# Substitutions at the interface of a minibinder with RelE

The target is the addiction module toxin RelE from Hyphomicrobiales.

Target sequence: MRRPPVSVVELAGYRARANALLTTDEQAAVVDLIAFDPTCGDLIPGTGGLRKLRVGRSGIGKRGGARVVYFFHDPQVPIFLLALYAKNEKADLSASERREFAGLTKELIRRWTRA

Starting binder sequence: ELTKEEELEKLYKKFRENAEDAKDSSESEKIKIFKLALAYLVLVKRKVGLSQKEIEEGFEKIKEIAKEIIFKPLSEERQKEIFKRGKELLEKMQ

Co-folded model of the target and the binder:
């Protein structure tokens, strides 16, 4: 029997970057992959569950693609797509970005588990 | 309007480009690129109405490209494991 996918919630900041950097088809493929294989992205150490997934961007004049930052806690809590950035913009999240996302994910879990 | 074959060729070209970009990456990254190609195959199925036979042919072509570019250094046994998990994932996404 096929298991249902985990719910995916796209935060506004992610959606804006995704619309700028990815085609509609690329966005759908990323969502489908993460929903059906939530642990496919690499854990970002020290963040309590943030993951990073490299996605390809064909048609640019250099090697590389985009990075999707998402949060997966467990299958009963939605996966949150938090950020997307091009490889040429930055190598990794800054310490302040990591702290900001860690705080946000704690709040999102608290809200979802209280309901 | 693109035909089924044109959509599939577009997918294979995109996967080949992504695979070339990742050919020196870790095995984990190579597997993620392979899985993303499978997600694209499902999207093509939804867009142009691929039959089950056409999905299976698409999967075989994606495997062929992966063997050629990103999985060539891996043992036959490891490749079979990866392809088995990929087929399971493909079935779940459909």
């Amino acid at each position: 029997m096929r298991r249902p996918p985990v719910s995916v919630v796209e935060l506004a900041g992610y959606r804006a970057r995704a619309n700028a950097l990815l085609t509609t088809d690329e966005q759908a493929a990323v969502v489908d992959l993460i929903a059906f294989d939530p642990t496919c992205g690499d854990l970002i150490p020290g963040t309590g569950g943030l993951r990073k997934l490299r996605v390809g961007r064909s048609g640019i004049g250099k090697r590389g693609g985009a990075r999707v930052v998402y949060f997966f806690h467990d299958p009963q809590v939605p996966i949150f797509l938090l950020a997307l950035y091009a490889k040429n913009e930055k190598a990794d999240l800054s310490a302040s970005e990591r702290r900001e996302f860690a705080g946000l994910t704690k709040e999102l879990i608290r809200r979802w588990t209280r309901a | 309007e693109l035909t089924k074959e044109e959509e599939l060729e577009k997918l294979y070209k995109k996967f080949r480009e992504n695979a070339e970009d990742a050919k020196d990456s870790s095995e984990s990254e190579k597997i993620k690129i392979f899985k993303l190609a499978l997600a694209y195959l499902v999207l093509v199925k939804r867009k142009v109405g691929l039959s089950q036979k056409e999905i299976e042919e698409g999967f075989e072509k994606i495997k062929e490209i992966a063997k050629e570019i990103i999985f060539k250094p891996l043992s036959e046994e490891r490749q079979k494991e990866i392809f088995k998990r990929g087929k399971e994932l493909l079935e779940k996404m459909q």

All structures and effects on binding described here are computed estimates, and none has been tested by experiment.

## Helix 2 and its flanking contacts

Step 1 introduces E29->Q and K35->M into the starting design, which serves as the reference until a variant outperforms it. Owing to this pair, the modeled complex weakens. In the reference, binder E29 lies against target R54, near the like-charged D42, while binder K35 rests on target L33 and forms a salt bridge with D37. The variant has no reliable bound model, and neither substitution can be blamed individually.

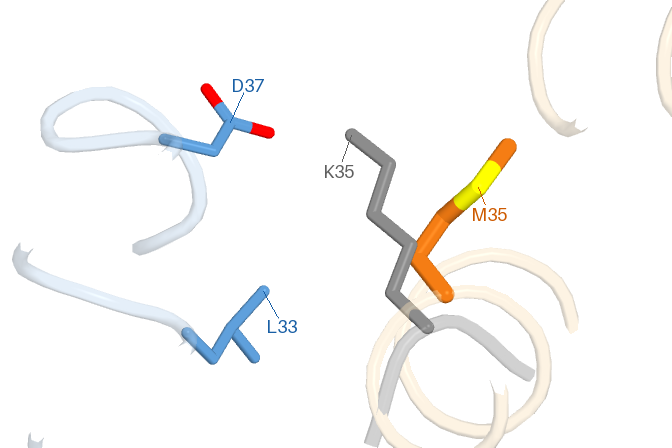
Binder K35->M beside target L33 and D37, with the old side chain in gray, the new one in orange and target residues in blue. Throughout, dashed lines are the polar contacts of just the one model drawn; the description keeps to bonds found in a majority of the models.

In step 2, the A22->V change seems to do nothing to predicted binding. Binder A22, in helix 1, has no consistent partner, whereas the larger valine reaches target R54. This added contact apparently contributes little, and alanine is retained.

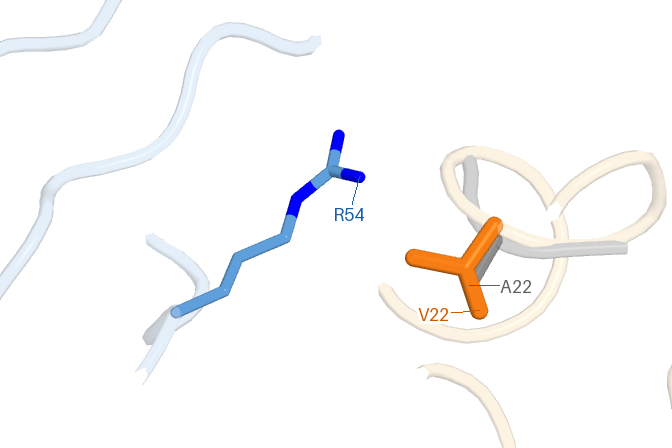
Binder A22->V with target R54.

Carrying M93->L in step 3, the binder is predicted to bind less well than the reference. Binder M93, in helix 4, lies against target F36. Leucine is also hydrophobic, but its shorter, branched side chain may fit the aromatic ring less well than flexible methionine. This remains an inference, since the variant cannot be placed on the target with confidence.

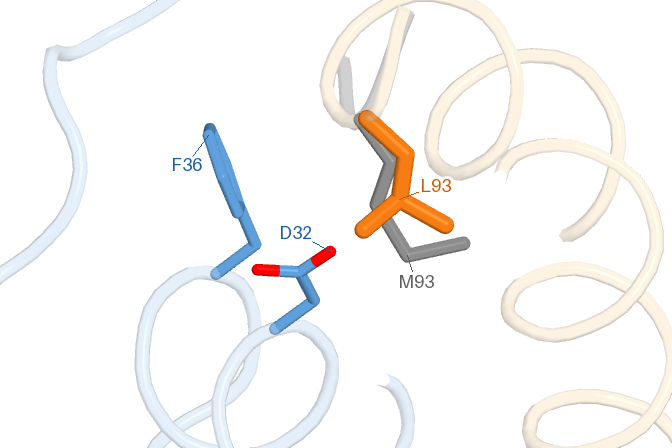
Binder M93->L with target D32 and F36.

With Y40->A in step 4, binding is expected to decrease relative to the reference. Binder Y40 covers E26 and A29 on a target helix, and alanine lacks the reach to do the same. No dependable complex emerges, so the starting design may rely on this coverage, although that need not hold in other backgrounds.

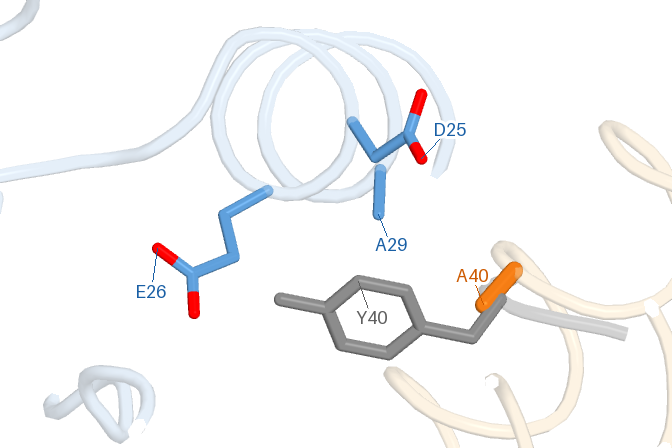
Binder Y40->A with target D25, E26 and A29.

Once L43->F is in the sequence, in step 5, computed affinity is lower. Binder L43 fits against target D25, A28 and A29. A rigid aromatic ring may be hard to accommodate on this stretch of helix, but the variant's placement is too uncertain to show it.

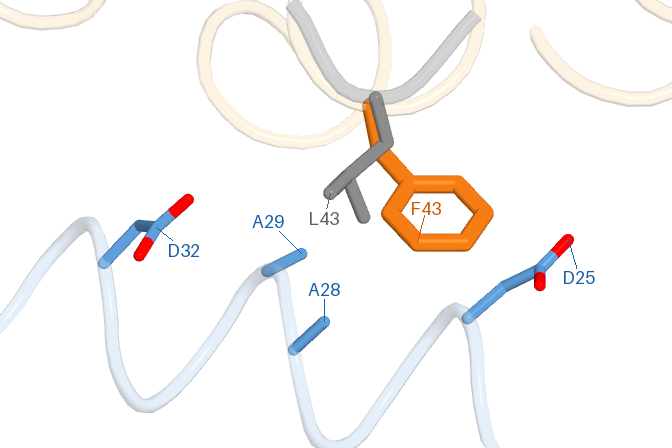
Binder L43->F with target D25, A28, A29 and D32.

## The binder loop and the surrounding helices

For the S25->D variant of step 6, predicted binding improves greatly. Binder S25, in the loop between helices 1 and 2, has no lasting contact with the target, while aspartate forms a salt bridge with target R54. Pairing a carboxylate with this arginine plausibly accounts for the gain. Elsewhere, binder K92 adds a hydrogen bond to the backbone of target F36, binder E29 leaves target R54, and binder L43 draws away from target A28 and A29. This variant becomes the reference.

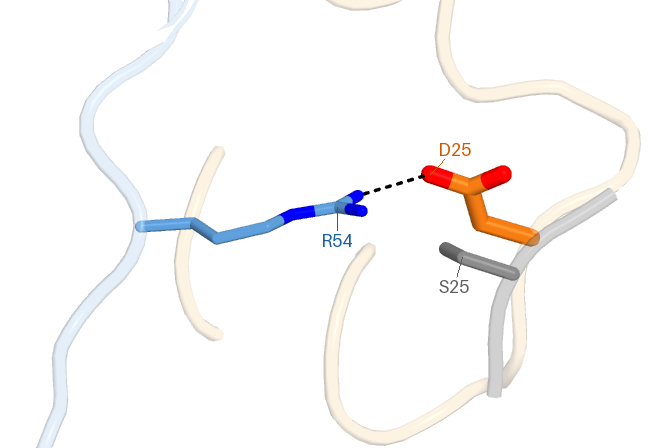
Binder S25->D with target R54.

Step 7 combines K35->V and E91->D, and the modeled complex weakens sharply. Valine cannot reproduce the salt bridge from binder K35 to target D37, and its branching is poorly suited to a helix. Binder E91 only grazes target R2, but aspartate also favors helices less than glutamate. Without a trustworthy bound structure, either substitution could be responsible.

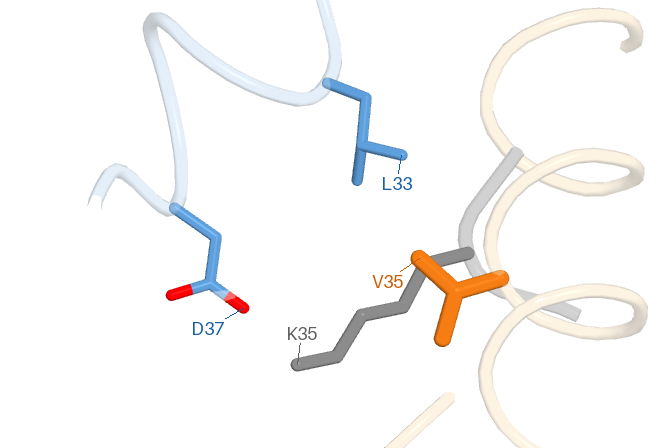
Binder K35->V with target L33 and D37.

In step 8, the joint change of K14->N and A39->V seems to hurt predicted binding severely. Binder K14 gives up its salt bridge with target E26, and the asparagine merely brushes target S58. Binder V39 keeps the alanine's contact with target A29 and adds L33, while the contacts of binder Y40 and L43 shift on the same target helix. Extra bulk at position 39 may disturb a close fit, but the two effects are not separated.

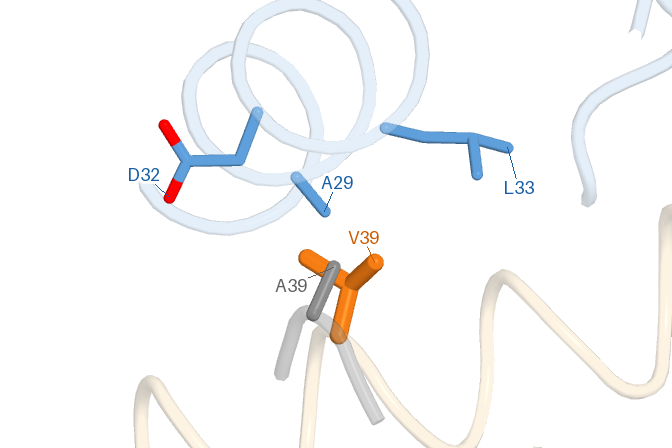
Binder A39->V with target A29, D32 and L33.

Carrying Y40->M and L43->R in step 9, the binder is improved in predicted binding. Binder M40 preserves the tyrosine's contacts with target E26 and A29 and extends to target D25. Binder R43 trades the leucine's contact with target D25 for A28 and A29, and forms a salt bridge with target D32. Arginine seems suited here, offering an aliphatic stem to the alanines and a positive tip to the acid, though neither substitution is tested alone.

Both are carried forward in the new reference. In it, binder K14 exchanges its salt bridge with target E26 for a hydrogen bond to the backbone of target R57, and binder K92 loses its hydrogen bond to target F36.

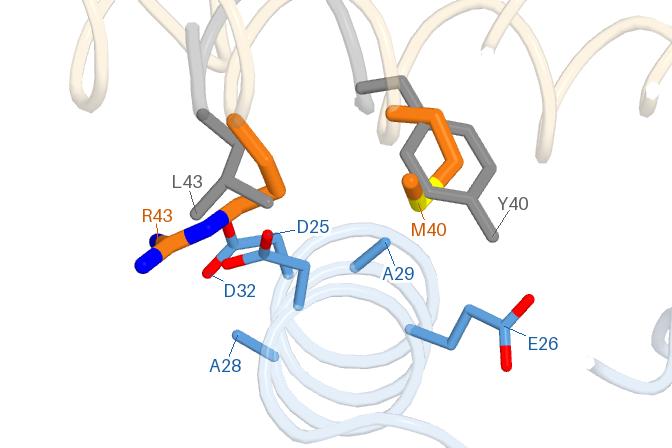
Binder Y40->M and L43->R with target D25, E26, A28, A29 and D32.

With N18->V in step 10, binding is expected to fall below that of the reference. Binder N18 makes only glancing contact with target G56, whereas valine settles against target I60 and G61. Meanwhile, binder K14 loses its hydrogen bond to target R57, and binder L36 and M40 separate from target A29 and E26, respectively. The new loop contacts may cost more elsewhere than they return.

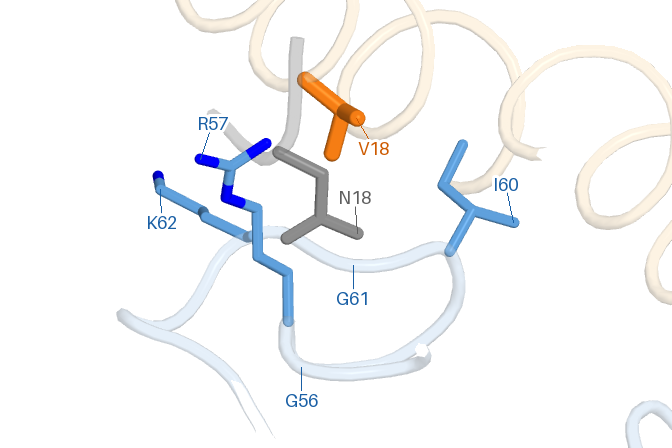
Binder N18->V with target G56, R57, I60, G61 and K62.

Once K84->E is in the sequence, in step 11, computed affinity is essentially unchanged. Neither residue at this helix 4 position engages the target steadily, which probably explains why charge reversal is tolerated. Binder K92 regains its hydrogen bond to the backbone of target F36 without evident benefit, and the reference stands.

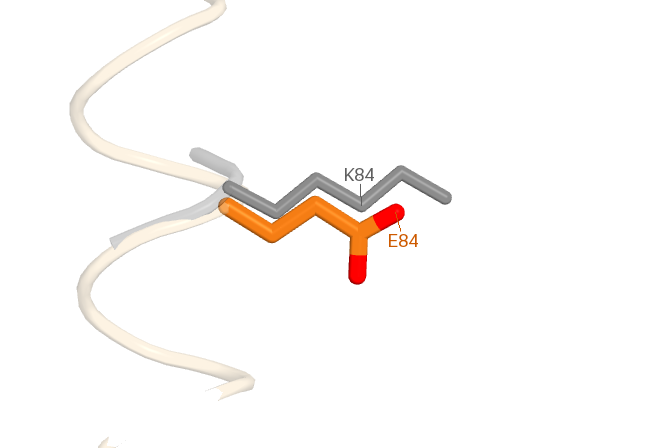
Binder K84->E, with no target residue near enough to be drawn.

## Contacts along the target strand

For the K32->Q variant of step 12, modeled binding improves. Binder K32, in helix 2, forms a salt bridge with target D42 and leans on L53. Glutamine keeps the L53 contact, lies against target R54, and hydrogen-bonds to target D42 and the backbone of C40 and R54. Its amide both donates and accepts hydrogen bonds, which may suit exposed backbone better than lysine's charged tip.

Nearby, binder D21 gains a hydrogen bond to the backbone of target G65, binder E29 pairs with target R67, and binder I33 meets target V55, although binder K14 releases target R57. This variant becomes the reference.

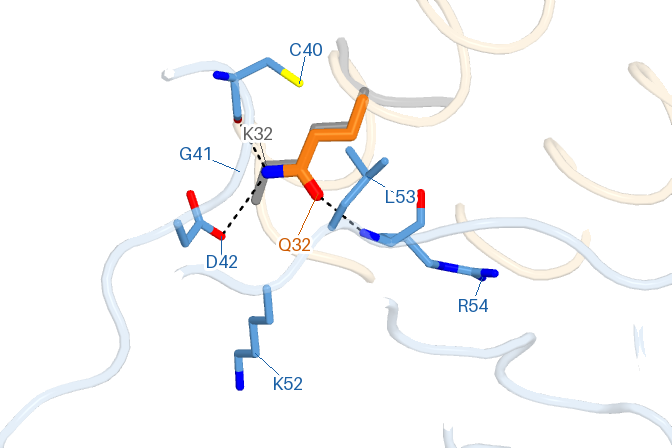
Binder K32->Q with target C40, G41, D42, K52, L53 and R54.

Owing to Q32->V and L36->Q in step 13, the complex is predicted to weaken. Binder V32 still touches target L53 but cannot supply the glutamine's hydrogen bonds. Binder L36 occupies a hydrophobic patch of target A29, V30, L33 and V55, of which Q36 retains only V55 while bonding to the backbone of target G56. Binder M40 also loses target E26. Both positions appear chemically mismatched, though their shares of the loss are unknown.

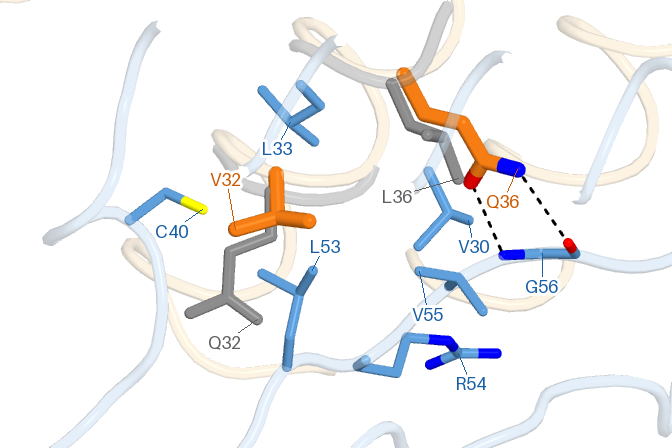
Binder Q32->V and L36->Q with target V30, L33, C40, L53, R54, V55 and G56.

## Around the target's acidic helix

In step 14, the K14->R change seems to make no appreciable difference to predicted binding. In the current reference, binder K14 again forms a salt bridge with target E26, and it touches S58. Arginine maintains the bridge but approaches the positive target K62, while binder Q32 adds packing against target C40. These small changes may offset one another, and lysine stays.

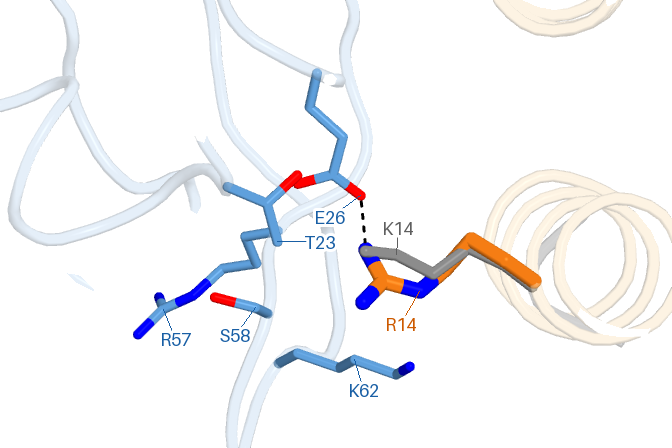
Binder K14->R with target T23, E26, R57, S58 and K62.

Carrying M40->A in step 15, the binder is predicted to bind about as well as the reference. Binder M40 spans target D25, E26 and A29, while alanine scarcely reaches A29. The links from binder D21 to target G65 and from binder K47 to target D25 also disappear. The contacts do not explain this tolerance, but the contrast with step 4 suggests that the substitutions adopted since then reduce reliance on position 40.

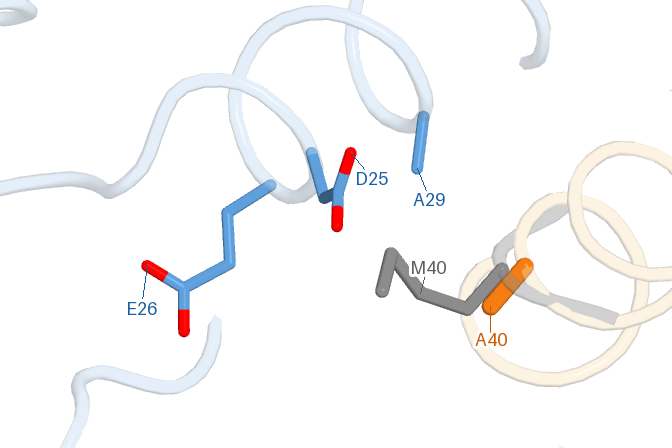
Binder M40->A with target D25, E26 and A29.

With K14->E and M40->K together in step 16, binding is expected to stay level with the reference. Binder E14 abandons target E26 and S58, binder K40 touches only target A29, and binder Q32 adds packing against target C40. The salt bridge from position 14 thus appears dispensable here, although compensation between the substitutions is possible. Neither is retained.

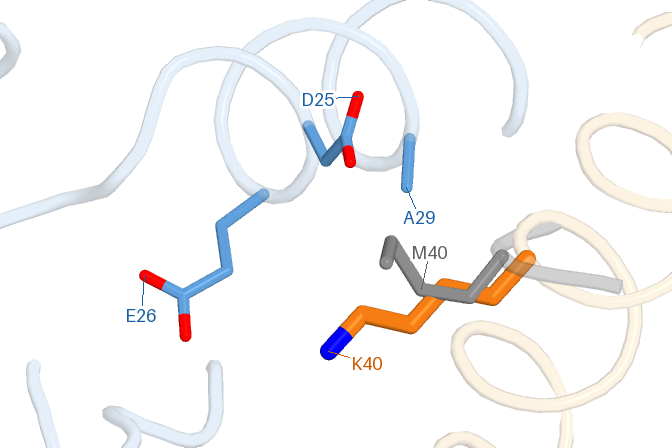
Binder M40->K, from the paired substitution, with target D25, E26 and A29.

Once M40->K alone is in the sequence, in step 17, computed affinity is about the same. The lysine rests on target A29 without pairing with target D25 or E26, and binder K47 loses its salt bridge to target D25. Placing a positive charge near acids evidently does not guarantee a gain. Comparison with step 16 also suggests that K14->E has little effect in this background.

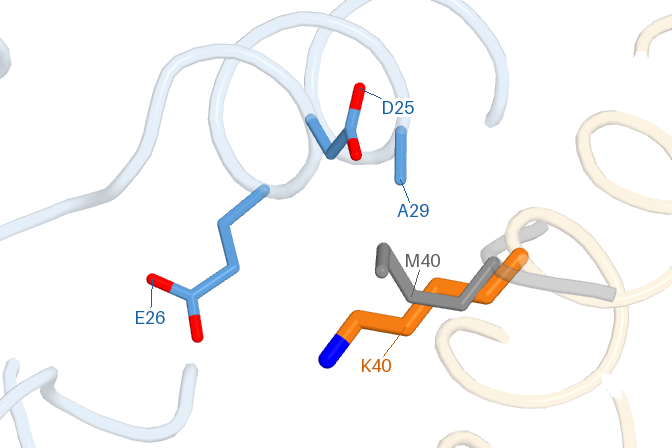
Binder M40->K with target D25, E26 and A29.

For the K35->D variant of step 18, predicted binding persists largely unchanged. Aspartate keeps the contact with target L33 but replaces the salt bridge to target D37 with a close approach of like charges. Binder L89 moves from target F36 to L33. The bridge seems unnecessary in this reference, which cautions against attributing steps 1 and 7 simply to its loss.

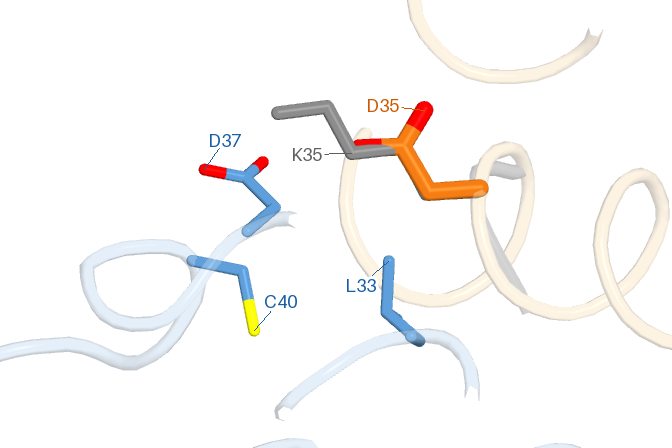
Binder K35->D with target L33, D37 and C40.

## The interface as a whole

The best design is the reference established in step 12. It carries S25->D, K32->Q, Y40->M and L43->R, and is predicted to bind far better than the starting design.

Final binder sequence: ELTKEEELEKLYKKFRENAEDAKDDSESEKIQIFKLALAMLVRVKRKVGLSQKEIEEGFEKIKEIAKEIIFKPLSEERQKEIFKRGKELLEKMQ

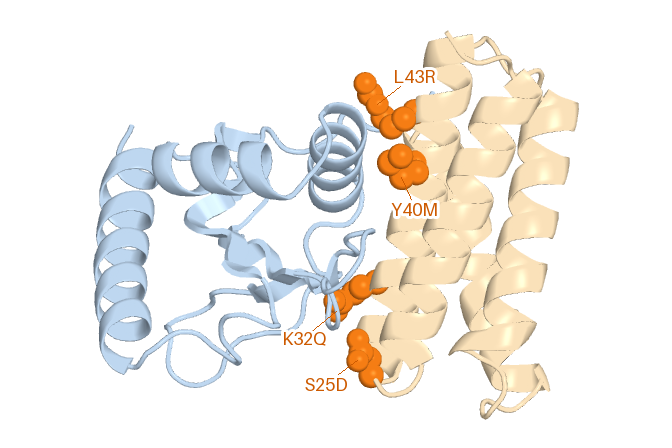
The whole final complex, with the target in pale blue, the binder in pale orange and side chains that differ from the start as orange spheres.

The predictions favor an interface built on binder helix 2 and the loop before it. The clearest individual preferences are an aspartate at binder position 25, paired with target R54, and a glutamine at position 32, hydrogen-bonded to target D42 and the neighboring backbone. Paired substitutions give less direct support for a hydrophobic leucine at position 36, a small residue at 39, and an arginine at 43 that reaches target D32. Binder R46 and K47 supply further positive charge to the target's acidic helix, while binder L89, K92 and M93 gather around target F36.

Once these contacts are present, binder positions 14, 35 and 40 tolerate quite different side chains, and position 84 appears indifferent to charge. The predictions disfavor valine at position 18 and, in the starting background, phenylalanine at 43, alanine at 40 and leucine at 93. They also disfavor the pairs that place valine at 35 or 39, and the pair that makes position 32 hydrophobic and position 36 polar. Overall, they favor an acid facing target R54, an amide beside the target's exposed backbone, and a nonpolar side chain in the patch around target L33 and V55.